Mutating a nanobody at its interface with an immunity protein

The target was the immunity protein 63 domain-containing protein of Rosistilla oblonga.

Target sequence: MVNVDRLARLKILATSLHEAMSRYDFSDSGLNLQHFPSECCHQACKLLTMFLFDHGFTEIEKCVGSRPDDPTGEHLWIIVEGFIVDITAYQFDDTLERAIVASDSSWHTQFHGRKKQFGKEQEPLGQFVSRMKIQYASFYEELKQEASRIATE

Starting nanobody, numbered sequentially like the target: QVKLEESGGGSVQAGGSLRLSCAASGHTYDDYVMGWFRQVPGKEREGVARISTEDGDTWYADSVRDRFTISQDNAKNTVYLQMNSLKLEDTAIYYCTLRPYGTSFRSRKNFVWGQGTQVTVSS

Co-folded model of the target and the binder:
Amino acid sequence: MVNVDRLARLKILATSLHEAMSRYDFSDSGLNLQHFPSECCHQACKLLTMFLFDHGFTEIEKCVGSRPDDPTGEHLWIIVEGFIVDITAYQFDDTLERAIVASDSSWHTQFHGRKKQFGKEQEPLGQFVSRMKIQYASFYEELKQEASRIATE
Amino acid sequence: QVKLEESGGGSVQAGGSLRLSCAASGHTYDDYVMGWFRQVPGKEREGVARISTEDGDTWYADSVRDRFTISQDNAKNTVYLQMNSLKLEDTAIYYCTLRPYGTSFRSRKNFVWGQGTQVTVSS
């Protein structure tokens, strides 16, 4: 029997979701995901959060990153139990890992990061996830099943 | 087809106030960012302010911080830019924009642009 470290578990799940999203046809979803990983980092953060919540990770925050020298956009990732989790960073530099899961990250230090909760002010994460499952009902359960299957290979 | 209806521009003396409005229709994004860029003739458009409709996250250019306030009425898919303490350098064409939340800086292909609204500040 192998004990699974929380970090290793996060890496498996994040990688598996990335692979499932890379294969999935989002063209009819109404979301800006058809060119994943490009220009969809907030939607990716929401799907990561839903998937990780379904796998028992409940301490999740959103991080909104800005660069002082390029203030008109943003890059978003999540913090899970203190770990950085980012499956869209490689859109900026193709030498990066497709799924970053790390306690620290030199690449992320370029941003002035702000932590924000998902959803409405004071909304519990589980309530946010439930709302998103309704909103994404046309595709999420299929995506989750494929990502979970990949995670157990 | 996404459409942006802009209003509220005009002329005002320095120190005065104006309020811009931008109403969106026809978009399919579940969460998005609305905001304004401005352009002085002969210069590139520069970002002014923006707000995320899902979580209310805002950003302001340093040149307008504490003088401009962006707000939203999601029931009407409308955002407002309250511009107080206007200065001569605020004179520009103001373009409402709509885009997905988390858009990279290098591509504007998912941006929707309004027709532009003239704001003129005189001494």

All structures were computed, and each statement about binding rests on a predicted interface rather than a measurement.

In comparison with the parent, the candidate carrying S104T/S107F/K109R showed essentially no change in predicted affinity. In the binder's CDR3, Thr104 packed against target Phe92, Phe107 traded a hydrogen bond to target Glu39 for packing on Glu39 and Phe92, and Arg109 formed a salt bridge with Glu39. Binder Phe105, however, lost its packing on target Arg67, Asp70 and Gly73, which may have offset these gains. The starting design remained the parent.

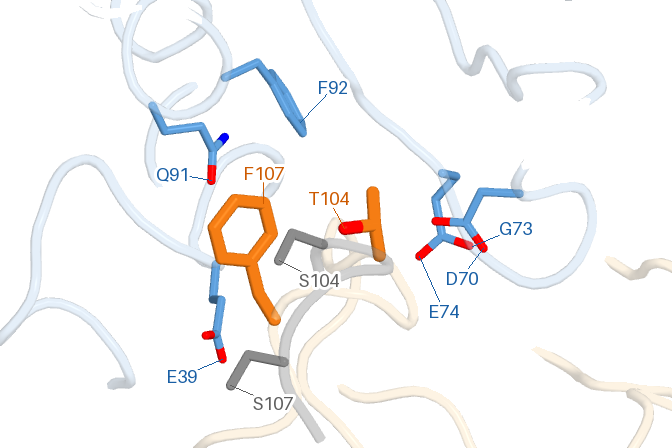
S104T and S107F near target Glu39 and Phe92, with old side chains in gray, new ones in orange and target residues in blue. Each close-up shows one of several predicted models, with close polar atoms joined by dashes; some don't hold up in repeat predictions, and the text doesn't count them.

Y101G probably impaired binding severely and was discarded. The ring of Tyr101 in CDR3 had rested against target His42, Glu74 and Leu76, and with glycine there the binder could not be placed reliably. Glycine leaves that space empty and loosens the backbone, so the tyrosine was likely an anchor.

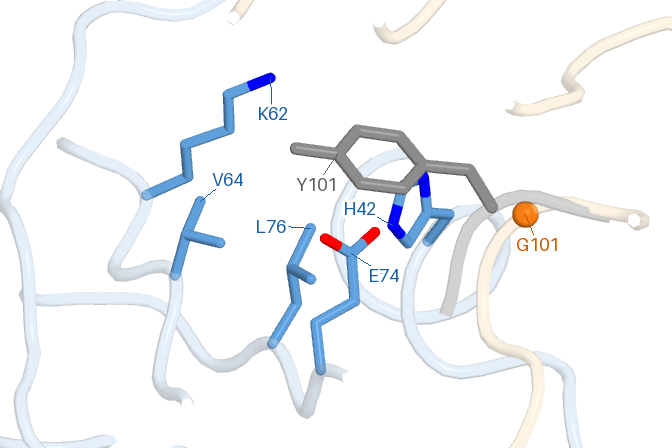
Y101G with target His42, Glu74 and Leu76.

The predicted affinity of T103S/S104T was about unaltered, and the parent was retained. Serine at binder position 103 only grazed target Glu39, Gly73 and Glu74, as threonine had. The added methyl group of Thr104 turned a slight touch on target Phe92 into packing, without evident net benefit.

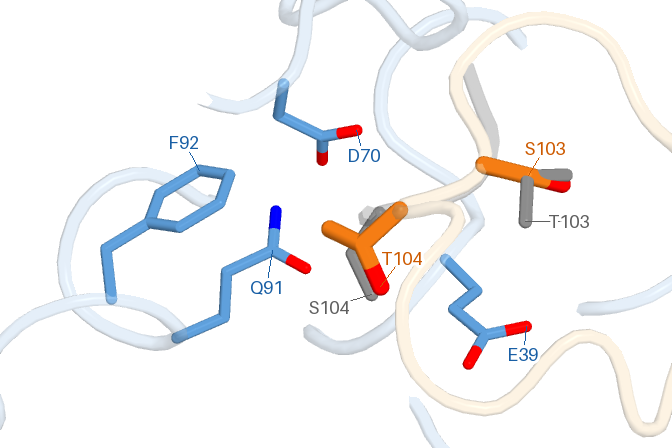
T103S and S104T near target Glu39, Asp70 and Phe92.

When S107F/K109R/N110S was modeled, it appeared to enhance binding, and this candidate became the parent. Phe107 again packed on target Glu39 and Phe92, while Arg109 lay against His35 and paired with Glu39, which lysine had hardly reached. Ser110 kept the hydrogen bond that asparagine had made to Glu39, added another through its backbone, and also bonded to target Asn32. The first candidate had shared two of these mutations without gaining, which pointed toward Ser110, but it had also carried S104T, so the credit remained uncertain.

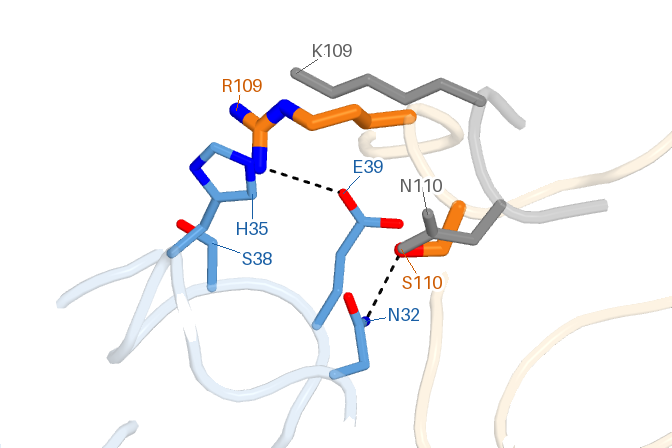
N110S and K109R with target Asn32, His35, Ser38 and Glu39.

According to the model, T103S/F111Y moved binding upward, and both mutations were carried forward. Ser103 preserved the packing on target Glu39 and the main-chain hydrogen bond with Glu74 that threonine made in the parent. Tyr111 brushed target Glu39 and Thr72, where phenylalanine had made no stable contact, and the backbone of binder Arg106 gained a hydrogen bond to target Asp70. The CDR3 loop may have settled more favorably, although neither mutation was tested alone.

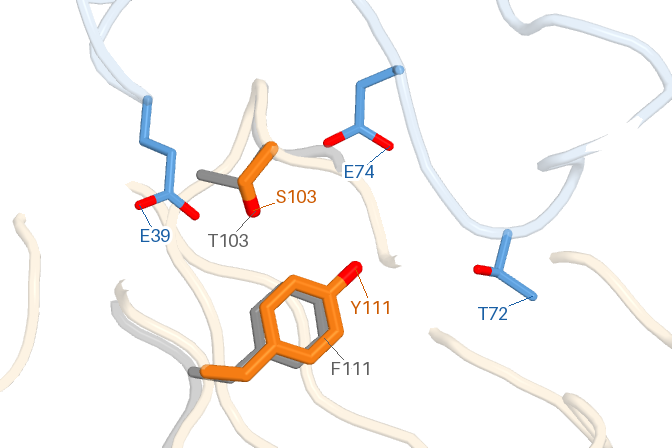
T103S and F111Y near target Glu39, Thr72 and Glu74.

R99M/S103T/F107G seemed, in the prediction, to hurt binding badly and was rejected. Binder Arg99 had formed a salt bridge with target Glu74 and a hydrogen bond to the backbone of Thr72, and uncharged methionine kept neither. Thr103 made only glancing contacts, Gly107 gave up the packing on target Phe92, and binder Tyr101 and Gly102 lost their hold on Glu74. Disruption around this glutamate was a plausible cause, but the blame could not be assigned to one mutation.

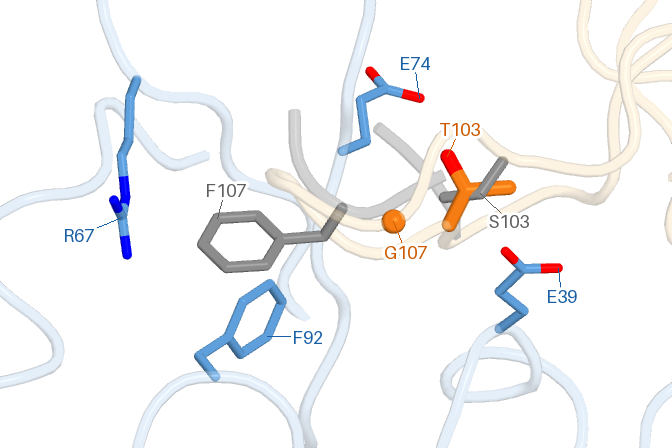
S103T and F107G with target Glu39, Arg67, Glu74 and Phe92.

Relative to the parent, the binder carrying D30I lost predicted affinity and was set aside. Asp30 in CDR1 had accepted hydrogen bonds from target Gln43, Gln135 and Tyr136 and formed a salt bridge with Lys46. Isoleucine merely packed on target Leu31 and Gln135. A site ringed by hydrogen-bond donors and a positive charge apparently suited a carboxylate better than a hydrocarbon.

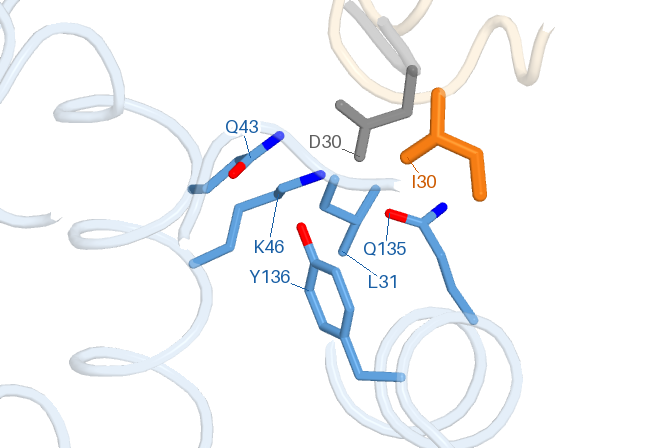
D30I among target Leu31, Gln43, Lys46, Gln135 and Tyr136.

S110K probably weakened binding, so Ser110 was kept. Lysine formed a salt bridge with target Glu39 and a hydrogen bond to Asn32, but these replaced the serine's side-chain and backbone hydrogen bonds to Glu39. Binder Ser103 also stopped packing on Glu39, and Ser104 lost a hydrogen bond to target Asp70. The longer side chain may have displaced the loop, costing more than the complementary charge returned.

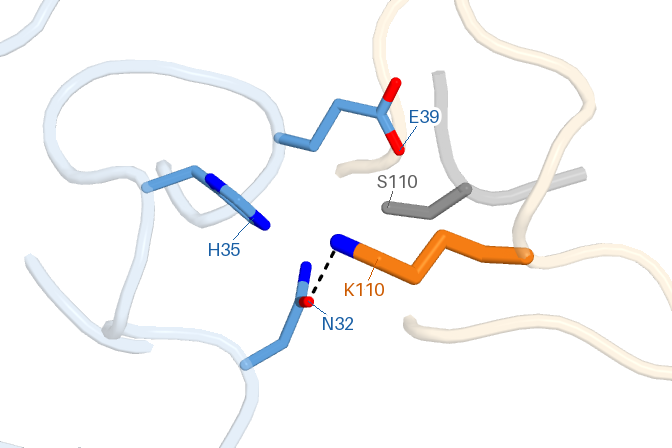
S110K beside target Asn32, His35 and Glu39.

Predicted affinity for G102N/F107W was heavily compromised, and the pair was dropped. The backbone of binder Gly102 had hydrogen-bonded to target Glu74, whereas asparagine lay against Glu39, Cys40 and Cys41 and bonded to the Glu39 backbone. Neighboring Ser103 lost its main-chain bond with Glu74, and Trp107 packed on Glu39 in place of Phe92. A side chain at 102 may have pushed the loop out of register, though the larger ring at 107 could also have contributed.

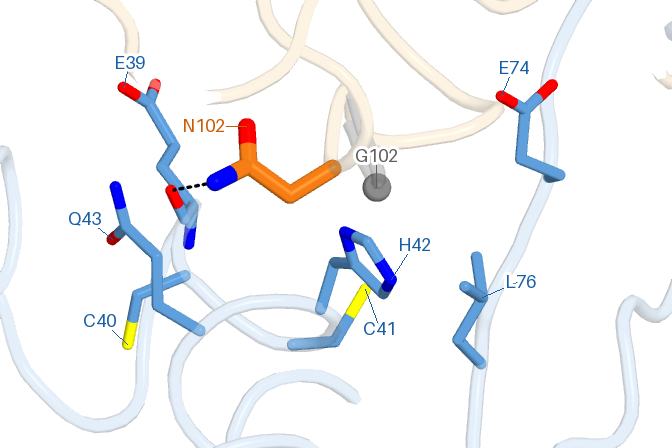
G102N with target Glu39, Cys40, Cys41 and Glu74.

In the model, Y29D appeared to impair binding, and it was not adopted. Tyr29 in CDR1 had only skimmed target Asn32, and aspartate was equally marginal near Leu31 and Gln135. Farther away, binder Arg106 and Arg109 lost backbone hydrogen bonds to target Asp70 and Glu39. The contacts at position 29 itself did not explain the decline.

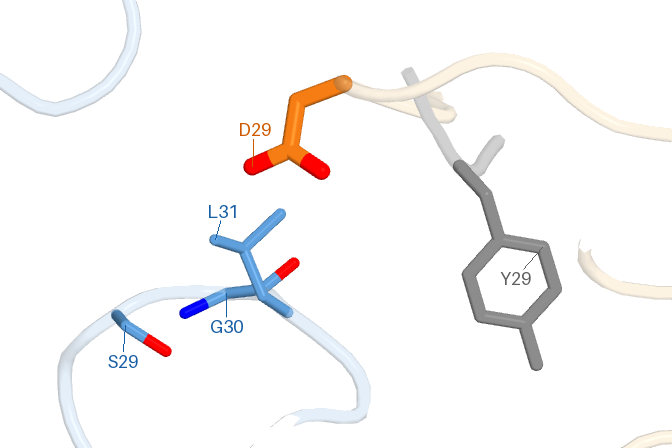
Y29D near target Ser29, Gly30 and Leu31, with the old binder laid onto the new pose.

With G102N/S104T/S110Y, computed binding moved sharply downward, and the parent stood. No dependable complex emerged, so new contacts could not be read. In the parent, the three binder positions had hydrogen-bonded to target Glu74, Asp70 and Glu39, respectively. Both candidates containing Asn102 had now fared very poorly, which suggested a need for glycine, but the bulky Tyr110 was also suspect.

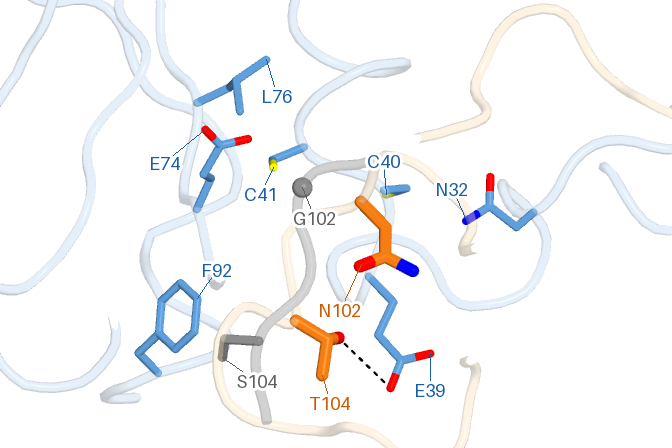
G102N and S104T with target Glu39, Cys40, Glu74 and Phe92.

R99V/S103I/S110I seemed to damage predicted binding greatly and was abandoned. It too yielded no trustworthy placement on the target. Branched hydrophobic side chains had replaced binder Arg99, which paired with target Glu74, and two serines lying against target Glu39. Crowding these acidic residues while removing hydrogen-bond donors was presumably costly.

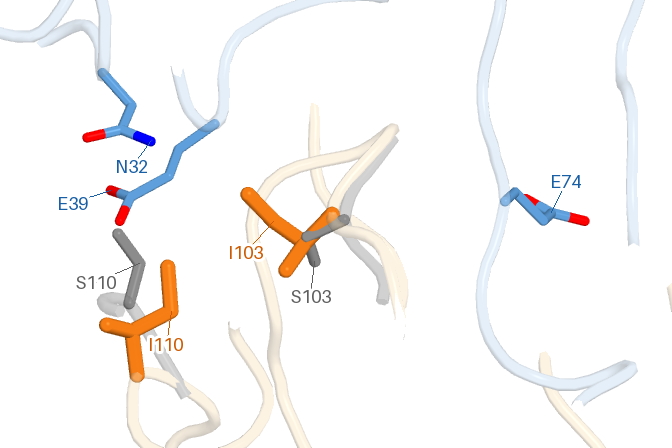
S103I and S110I near target Asn32, Glu39 and Glu74.

Compared with the parent, R50Q/D55E/S110T showed a loss of predicted affinity and was not retained. In CDR2, Gln50 kept the arginine's hydrogen bond to the backbone of target Thr72, and Glu55 reached target Lys62 as well as Lys116, although binder Glu54 lost its own salt bridge to Lys62. Thr110 still hydrogen-bonded to target Glu39, but the backbone bonds from binder positions 109 and 110 to that residue disappeared. Even an extra methyl group may have disturbed this spot, though the CDR2 mutations could not be excluded as causes.

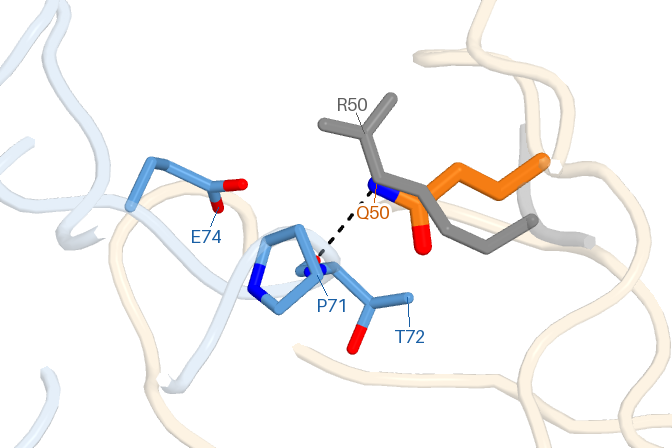
R50Q beside target Pro71, Thr72 and Glu74.

F107Q probably made little difference to binding, and Phe107 stayed in the parent. Glutamine packed on target Phe92 as phenylalanine had, which suggested that this contact did not require an aromatic ring.

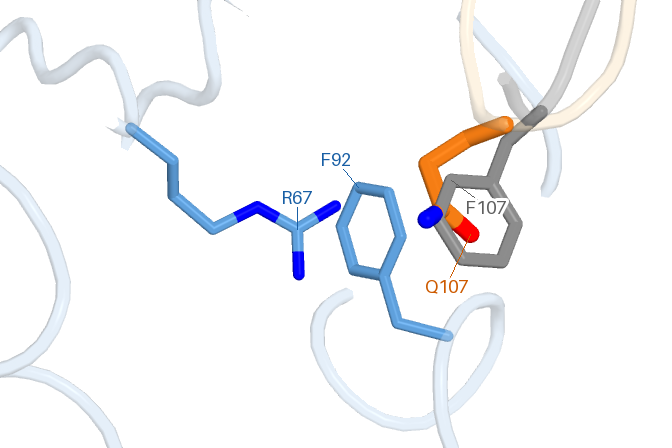
F107Q with target Arg67 and Phe92.

Predicted affinity for S104T was improved, and the mutation was kept. Binder Ser104 had hydrogen-bonded to target Asp70, whereas threonine packed on Gly73 and Phe92. Its methyl group apparently gave more in packing than the lost bond had provided. The same mutation had brought no gain in earlier combinations, so its value likely depended on the surrounding loop.

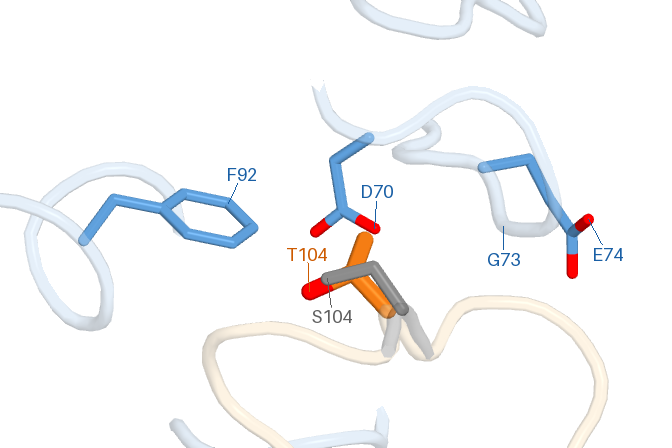
S104T among target Asp70, Gly73, Glu74 and Phe92.

This candidate was the best overall. It carried T103S/S104T/S107F/K109R/N110S/F111Y, all in CDR3, and was predicted to bind far better than the starting design, with a confidently modeled interface.

Final sequence: QVKLEESGGGSVQAGGSLRLSCAASGHTYDDYVMGWFRQVPGKEREGVARISTEDGDTWYADSVRDRFTISQDNAKNTVYLQMNSLKLEDTAIYYCTLRPYGSTFRFRRSYVWGQGTQVTVSS

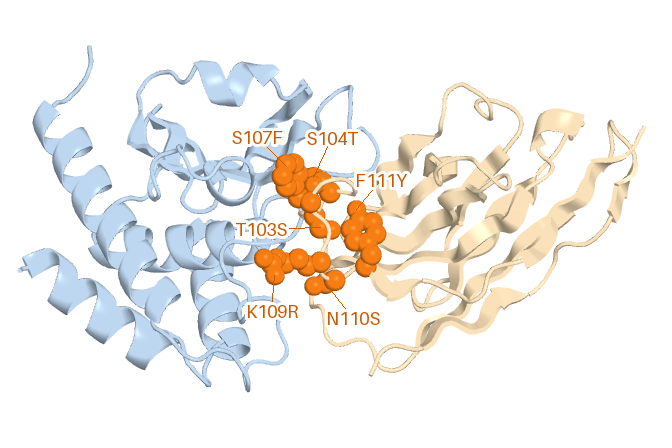
The final complex, with the target in pale blue, the binder in pale orange and side chains that differ from the start as orange spheres.

Taken together, the predictions favored a binder with two anchors: an aspartate at 30 facing target Gln43, Lys46, Gln135 and Tyr136, and a tyrosine at 101 against target His42, Glu74 and Leu76. With less certainty, they favored arginine at 99 and glycine at 102 to hold target Glu74. Target Glu39 was best met by small serines at 103 and 110, alongside Arg109, and target Phe92 by threonine at 104 with either phenylalanine or glutamine at 107. Acidic residues at 54, 55 and 57 complemented target Lys62, Lys116 and Arg114 in the final model. The changes to avoid were removing the ring at 101, replacing Tyr29 with aspartate, putting hydrophobic residues in place of the charges at 30 or 99, and adding bulk at 102 or 110, even when it offered a new salt bridge.